An exposed β-strand edge poses a double chemical problem: its backbone needs precisely aligned hydrogen-bond partners, while the side chains around it need a surface that can replace water. The target here, a PepSY domain-containing protein from Chloroflexota, presents such a strand beside a helix, and the binder is a nanobody. All structures and changes in binding described here come from computation, not experiment.

Target sequence: MSDEIKTAEKATVIAHSFIKKYRSFARPVKAIREDDAWLVDIDVGPLAAKIAKVKIDAKTGDILEYTIPA

Starting nanobody: EVQLVESGGGVVQPGGSLRLSCAASGFTLSDYNMYWYRQAAGIERELIASILPEGILVYADSVKGRFTISRDNSENTMYLQMNSLRAEDTGLYYCVKGSDDDLFEPDPNAVWGQGTLVTVSS

Predicted complex (target, then binder):
């Protein structure tokens, strides 16, 4: 049974858990729904803001894409 | 033996497109983190994109929306579709196989191809 991700809070938990595997500092900034995906911004600082972007399939909760901050 | 053969580099005008290929042999490409790195003259190699075994796509912010990494597991081949090319995209593009211990970045045991040259000039 698929567990659709219906809230920004749930999407944020998924994205944060993913980033924490690879980054010691991760502070969620925002999550927005666009079509069938959640787009979650996470600050991976810690000294100056560096925004990583995580794209999550809203229907499955699968991580689809990750954008490395500049 | 592990081998990575890049192809598809060339000379293209700004705004143009190229598709790079990396044919892999000696291992199953989908079992490893696979990367595209770029090196411009006088600059350290930079990560452009990667694809993880589970299919997660990773992009540098500078290429997001213009480049697309993909793979064809039946051909054991990874691709980089490069659209809207700019002069700053000029460089030697490397295919990289990660090791079992990789995270997002290849470790010292990573295997690097010899690279394919991309030149964007008017």
């Amino acid at each position: 049974m698929s567990d659709e991700i219906k809230t920004a809070e749930k999407a944020t938990v998924i994205a944060h858990s993913f980033i924490k595997k690879y980054r010691s500092f991760a502070r969620p900034v925002k999550a927005i729904r666009e079509d069938d995906a959640w787009l979650v911004d996470i600050d991976v600082g810690p000294l100056a803001a560096k925004i990583a972007k995580v794209k999550i399939d809203a229907k499955t909760g699968d991580i689809l894409e990750y954008t490395i901050p500049a | 033996e592990v081998q990575l053969v890049e192809s598809g580099g060339g000379v293209v005008q700004p705004g143009g497109s190229l598709r790079l290929s990396c044919a892999a042999s000696g291992f199953t490409l989908s079992d490893y983190n696979m990367y595209w790195y770029r090196q411009a003259a006088g600059i350290e190699r930079e990560l452009i994109a990667s694809i993880l075994p589970e299919g997660i796509l990773v992009y540098a912010d500078s290429v997001k929306g213009r480049f697309t990494i993909s793979r064809d597991n039946s051909e054991n081949t990874m691709y980089l579709q490069m659209n809207s090319l700019r002069a700053e995209d000029t460089g030697l593009y490397y295919c990289v196989k990660g090791s079992d211990d990789d995270l997002f970045e290849p470790d010292p045991n990573a295997v690097w191809g010899q690279g394919t040259l991309v030149t964007v000039s008017s």

Numbering runs sequentially along each chain, not by an antibody scheme. Each variant is made from, and compared with, the best design so far, called the parent sequence.

## Variant 1: F104Y

Q: In the binder's CDR3, Phe104 rests against target Tyr22 and Tyr66. What does F104Y do?

A: The variant ranks far lower, and no reliable complex is predicted. The added hydroxyl may be costly to bury among the target's aromatic rings.

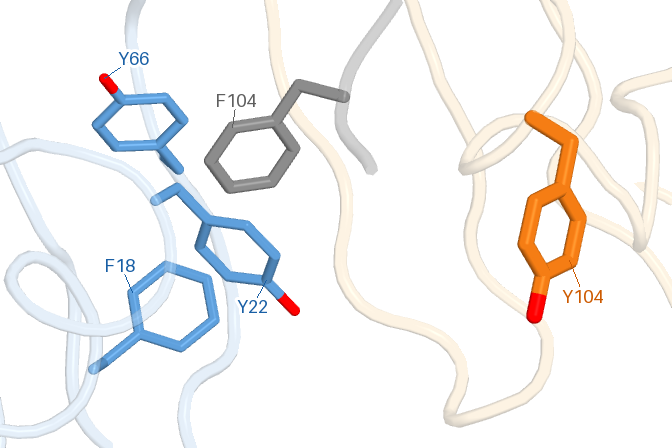
F104Y near target Phe18, Tyr22 and Tyr66, with the old side chain gray, the new one orange and target residues blue. Only one of the repeated predictions is pictured each time, with dashes for its possible hydrogen bonds; only those that persist from model to model count as bonds in the text.

## Variant 2: Four CDR2 mutations

Q: Binder Gly55 grazes target Leu64, Ile56 touches target Phe18 and Ile63, and Leu57 and Tyr59 hydrogen-bond to the target strand. How do G55M, I56R, L57K and Y59I fare together?

A: The predicted effect is strongly negative, leaving the binder's placement uncertain. Putting a charge against nonpolar Phe18 and Ile63 is a plausible cause, though it is not tested alone.

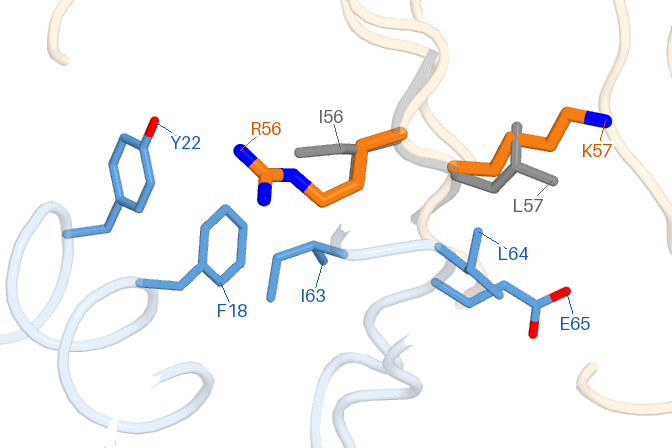
I56R and L57K beside target Phe18, Tyr22, Ile63, Leu64 and Glu65.

## Variant 3: Y59I

Q: The backbone of CDR2 Tyr59 pairs with target Tyr66 and Ile68. What happens with Y59I alone?

A: The ranking is essentially unchanged, and Tyr59 stays. Ile59 keeps the backbone bonds and touches target Glu65 and Thr67, while framework Asp61 gains a contact and Lys64 a hydrogen bond with that threonine. Isoleucine probably suits the strand, but the extra contacts bring no net gain.

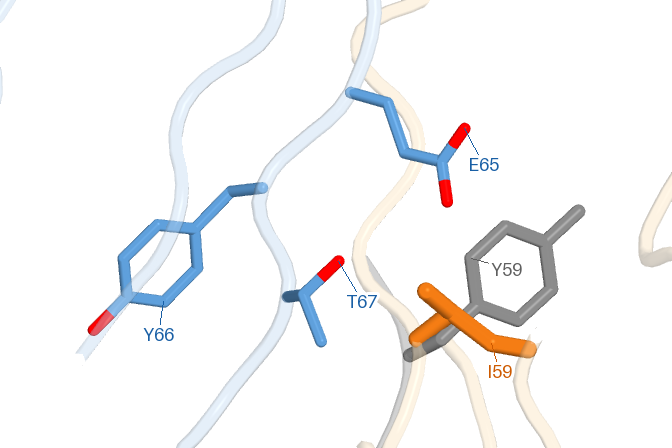
Y59I with target Glu65, Tyr66 and Thr67.

## Variant 4: CDR2 and CDR3 together

Q: Binder Ile56, Leu57 and Val58 line the target strand and nearby Phe18, while Leu103 meets target Tyr22. What follows from I56F, L57M, V58F and L103W?

A: This combination ranks much lower and yields no dependable binding geometry. The new rings may crowd the interface, although no single mutation can be blamed.

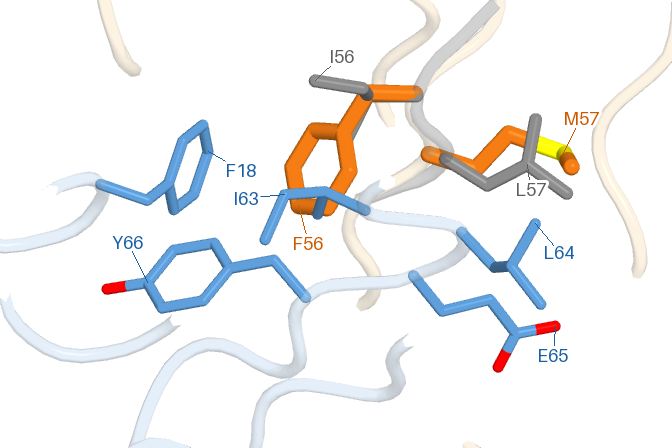
I56F and L57M near target Phe18 and Ile63 through Tyr66.

## Variant 5: L57T

Q: CDR2 Leu57 forms backbone hydrogen bonds with target Leu64 and Tyr66 and lies against Glu65. How does L57T compare?

A: It ranks far lower, with no well-defined complex. Threonine generally favors strands, so the loss suggests that leucine's shape or nonpolar surface matters here.

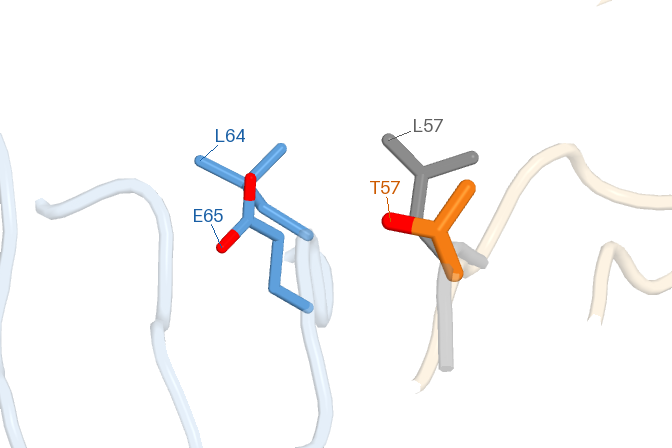
L57T beside target Leu64 and Glu65.

## Variant 6: Four interface mutations

Q: Binder Ile56 touches target Phe18 and Ile63, Leu57 and Tyr59 pair with the strand, and Phe104 meets target Tyr22 and Tyr66. What do I56T, L57A, Y59M and F104Y do?

A: Their predicted effect is strongly negative, and the binder cannot be placed reliably. F104Y is damaging enough alone that little can be inferred about the others.

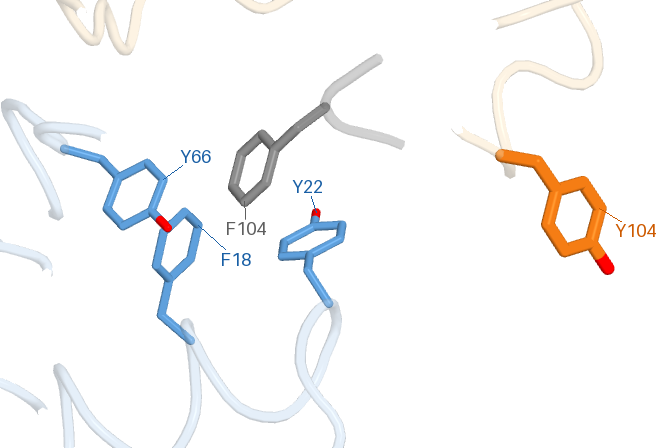
F104Y among target Phe18, Tyr22 and Tyr66.

## Variant 7: N33D

Q: Asn33 in CDR1 has no consistent contact with the target. What is the effect of N33D?

A: The variant ranks far lower and lacks a trustworthy bound model. The contacts do not explain this, though an added negative charge might disturb the binder's acidic CDR3.

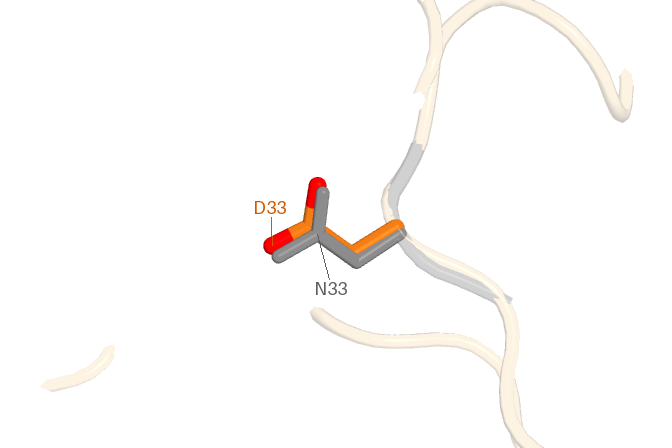
N33D in the binder.

## Variant 8: Y59F

Q: Binder Tyr59 engages target Tyr66 and Ile68 through its backbone. What if Y59F removes its hydroxyl?

A: The predicted effect is negative, and the bound arrangement becomes uncertain. The hydroxyl may help support the local structure, something the target contacts do not reveal.

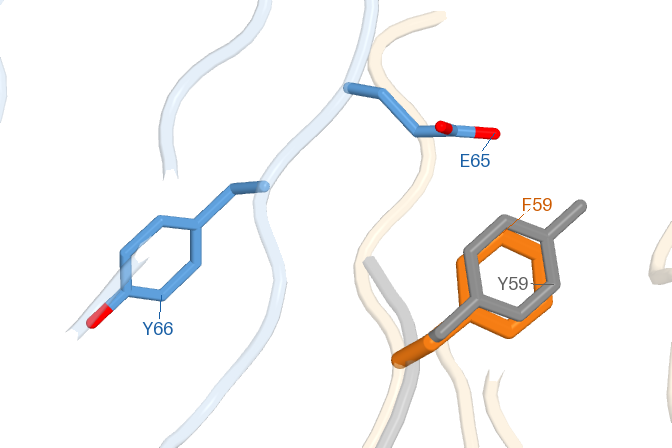
Y59F near target Glu65 and Tyr66.

## Variant 9: L57G

Q: Binder Leu57 lies against target Glu65 while bonding to the strand's backbone. How does L57G, which removes the side chain, perform?

A: It ranks much lower, without a convincing complex. Glycine can make the same backbone bonds, but probably sacrifices packing and makes this segment too flexible.

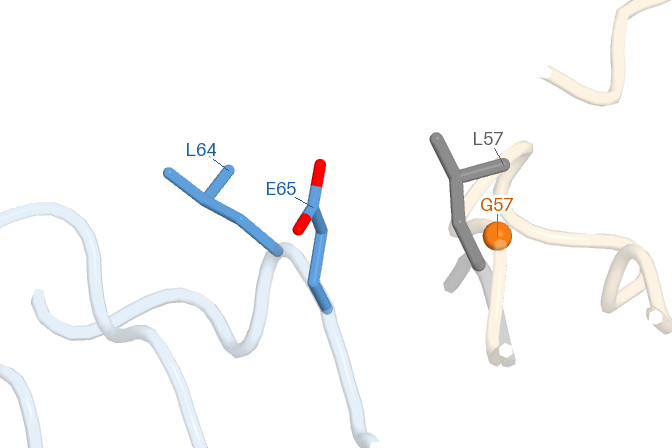
L57G with target Leu64 and Glu65.

## Variant 10: Y59L

Q: Y59L puts leucine where binder Tyr59 pairs with target Tyr66 and Ile68. Where does it rank?

A: Far lower, with no reliable placement on the target. Since isoleucine is tolerated, losing the ring cannot be the whole reason. Leucine's different branching and weaker strand preference may contribute.

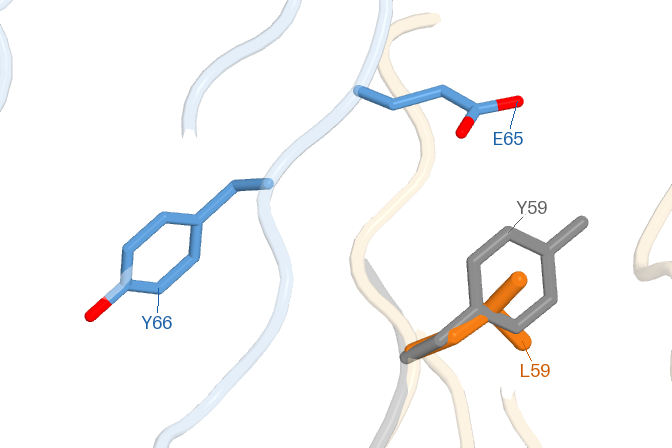
Y59L beside target Glu65 and Tyr66.

## Variant 11: G55Y

Q: CDR2 Gly55 makes only glancing contact with target Leu64. What does G55Y bring?

A: The predicted effect is large and negative, and no clear binding mode emerges. The loop may need a backbone conformation that favors glycine, or may lack room for a ring.

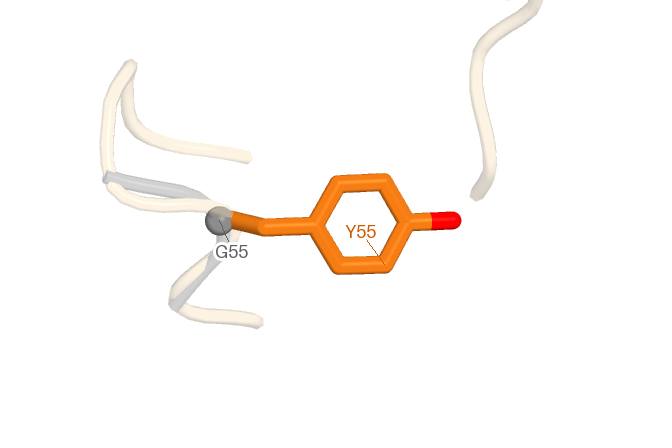
G55Y in the binder.

## Variant 12: L103P

Q: CDR3 Leu103 leans on Tyr22 of the target helix. How does L103P fare?

A: It ranks higher and becomes the parent sequence. Pro103 still meets Tyr22, although binder Leu57 loses its contact with target Glu65 in this model. Proline may restrain the loop while offering a compact surface to the aromatic ring.

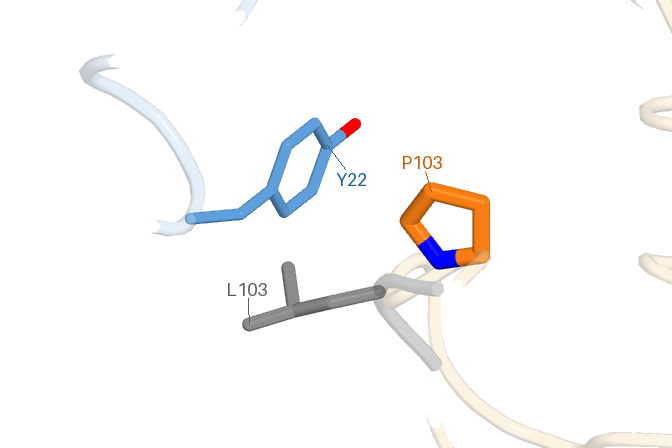
L103P next to target Tyr22.

## Variant 13: V58I

Q: CDR2 Val58 sits against target Tyr66 and Ile68. What happens when V58I adds a carbon?

A: The predicted effect is positive, and Ile58 joins Pro103 in the parent sequence. It touches the same residues, probably filling the nonpolar space better while keeping the β-branching that suits a strand.

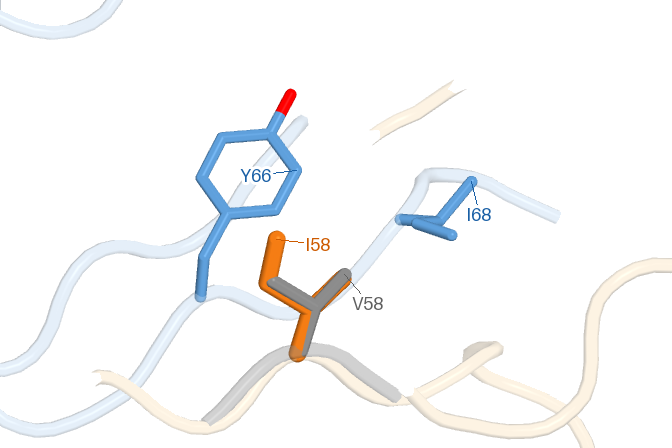
V58I with target Tyr66 and Ile68.

## Variant 14: Four loop mutations

Q: Binder Ile58 contacts target Tyr66 and Ile68, whereas Pro53 and Glu54 in CDR2 and Asp100 in CDR3 make no lasting target contact. What do P53D, E54R, I58V and D100G do together?

A: The variant ranks far lower. Val58 keeps the same partners, and the others stay out of contact. Undoing V58I probably costs something, and losing Pro53 might loosen CDR2, but their shares cannot be separated.

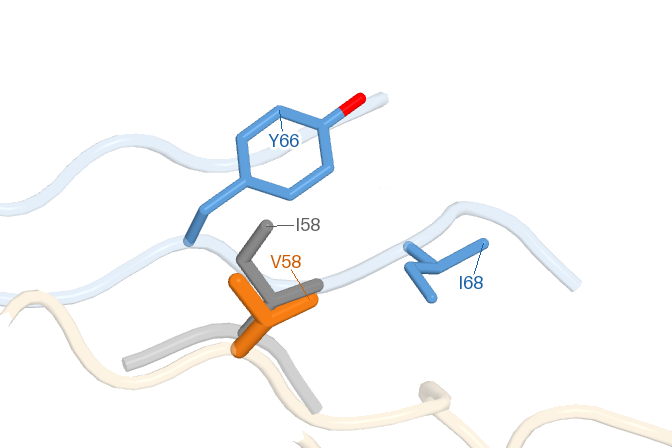
I58V beside target Tyr66 and Ile68.

## Variant 15: F104Y beside Pro103

Q: Binder Phe104 still touches target Tyr22 and Tyr66. How does F104Y behave with Ile58 and Pro103 in place?

A: Again the predicted effect is strongly negative, with no dependable complex. The same result in both backgrounds suggests that the site itself disfavors the hydroxyl.

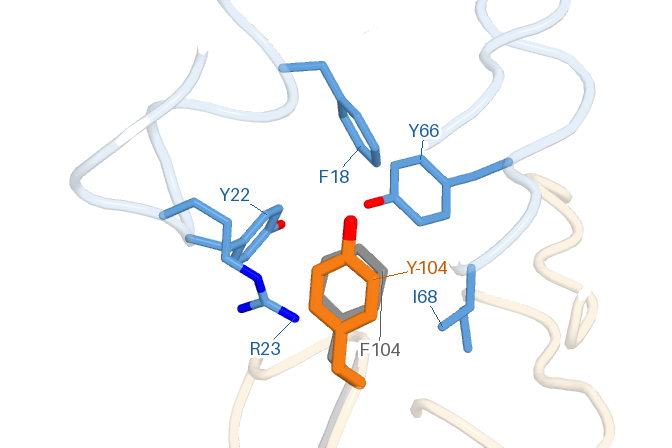
F104Y near target Phe18, Tyr22, Arg23, Tyr66 and Ile68.

## Variant 16: Position 58 and CDR3

Q: Binder Ile58 meets target Tyr66 and Ile68. Asp102 brushes target Tyr22, which Pro103 and Phe104 contact more fully. What results from I58S, D102F, P103F and F104V?

A: The set ranks much lower, and its position on the target is unresolved. It replaces both adopted residues along with Phe104, probably disrupting the hydrophobic core of the interface.

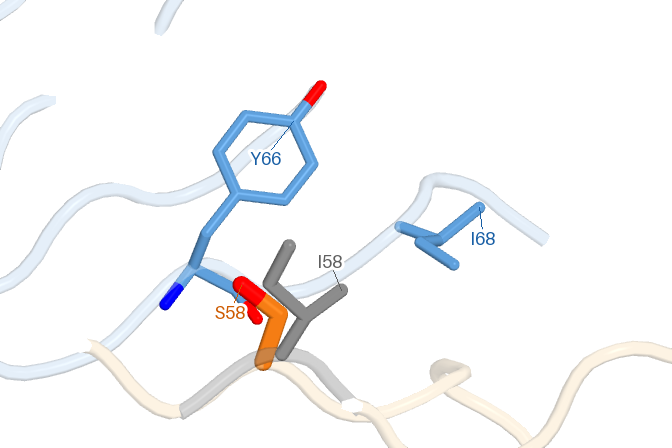
I58S with target Tyr66 and Ile68.

## Variant 17: E54K

Q: CDR2 Glu54 has no regular partner on the target. What does reversing its charge with E54K do?

A: The predicted effect is about neutral, so the parent sequence stands. Lys54 also finds no partner, suggesting that charge here matters little.

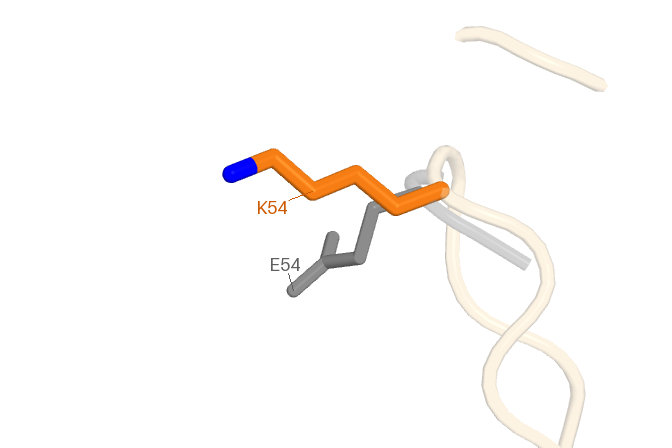
E54K in the binder.

## Variant 18: L57I

Q: Binder Leu57 pairs with target Leu64 and Tyr66 and, in the current parent sequence, touches Glu65. How does the isomer swap L57I rank?

A: It ranks far lower. Ile57 preserves all these contacts, so they do not explain the drop. Taken with threonine and glycine, the result suggests a need for leucine's particular shape.

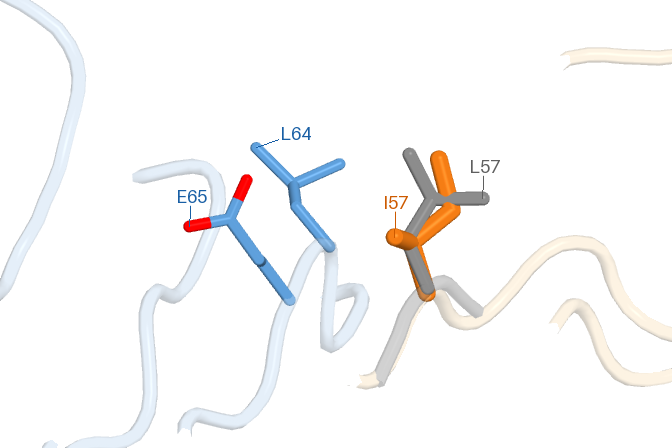
L57I beside target Leu64 and Glu65.

## Variant 19: Mutations in each CDR

Q: Asp31 in CDR1, Leu52 and Glu54 in CDR2, and Asp100 in CDR3 all lack persistent target contacts. What comes of D31S, L52T, E54K and D100G?

A: The variant ranks higher, and all four mutations are kept. None makes a steady contact itself, but binder Asp101 gains a backbone hydrogen bond to target Tyr22, and Phe104 now reaches target Ile68. CDR3 may settle more closely against the target, though no single mutation can take the credit.

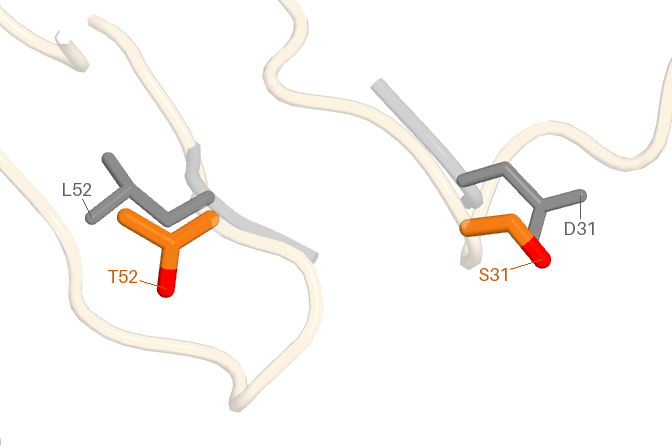
D31S and L52T in the binder.

## What the target favors

Variant 19 is the best design overall and ranks far higher than the start. It carries D31S, L52T, E54K, V58I, D100G and L103P, and its interface is predicted with confidence.

Final sequence: EVQLVESGGGVVQPGGSLRLSCAASGFTLSSYNMYWYRQAAGIERELIASITPKGILIYADSVKGRFTISRDNSENTMYLQMNSLRAEDTGLYYCVKGSGDDPFEPDPNAVWGQGTLVTVSS

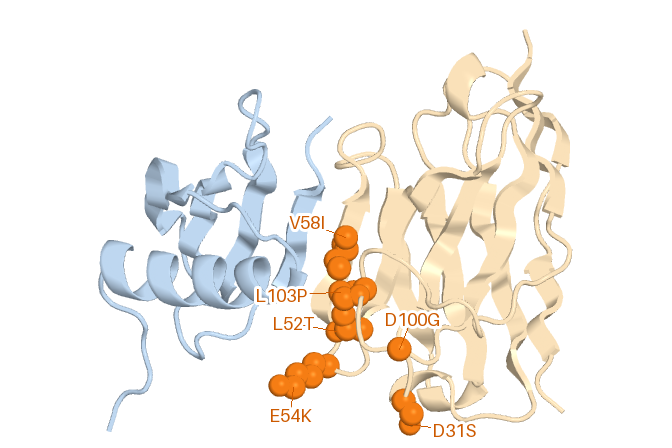
The final complex, with the target pale blue, the binder pale orange and side chains that differ from the start as orange spheres.

The predictions favor a binder that extends the target's sheet, pairing the backbones of Leu57, Tyr59 and Asp61 with target Leu64, Tyr66 and Ile68. Side chains still matter along this stretch: binder position 57 prefers leucine, and 59 accepts tyrosine or isoleucine. From the framework, Lys64 forms a salt bridge with target Glu65, and Leu47 touches target Ile68.

They also favor closely fitted nonpolar groups beside the strand. Binder Ile56 meets target Phe18 and Ile63, Ile58 meets target Tyr66 and Ile68, and Pro103 meets target Tyr22. The binder's Phe104 bridges helix and strand, touching target Phe18, Tyr22, Tyr66 and Ile68.

For predicted binding, the changes to avoid in the binder are a hydroxyl on Phe104, replacing Leu57, leucine or phenylalanine at 59, a bulky residue at 55 and aspartate at 33. Even an isomer can rank far lower here, so chemical similarity alone is a poor guide.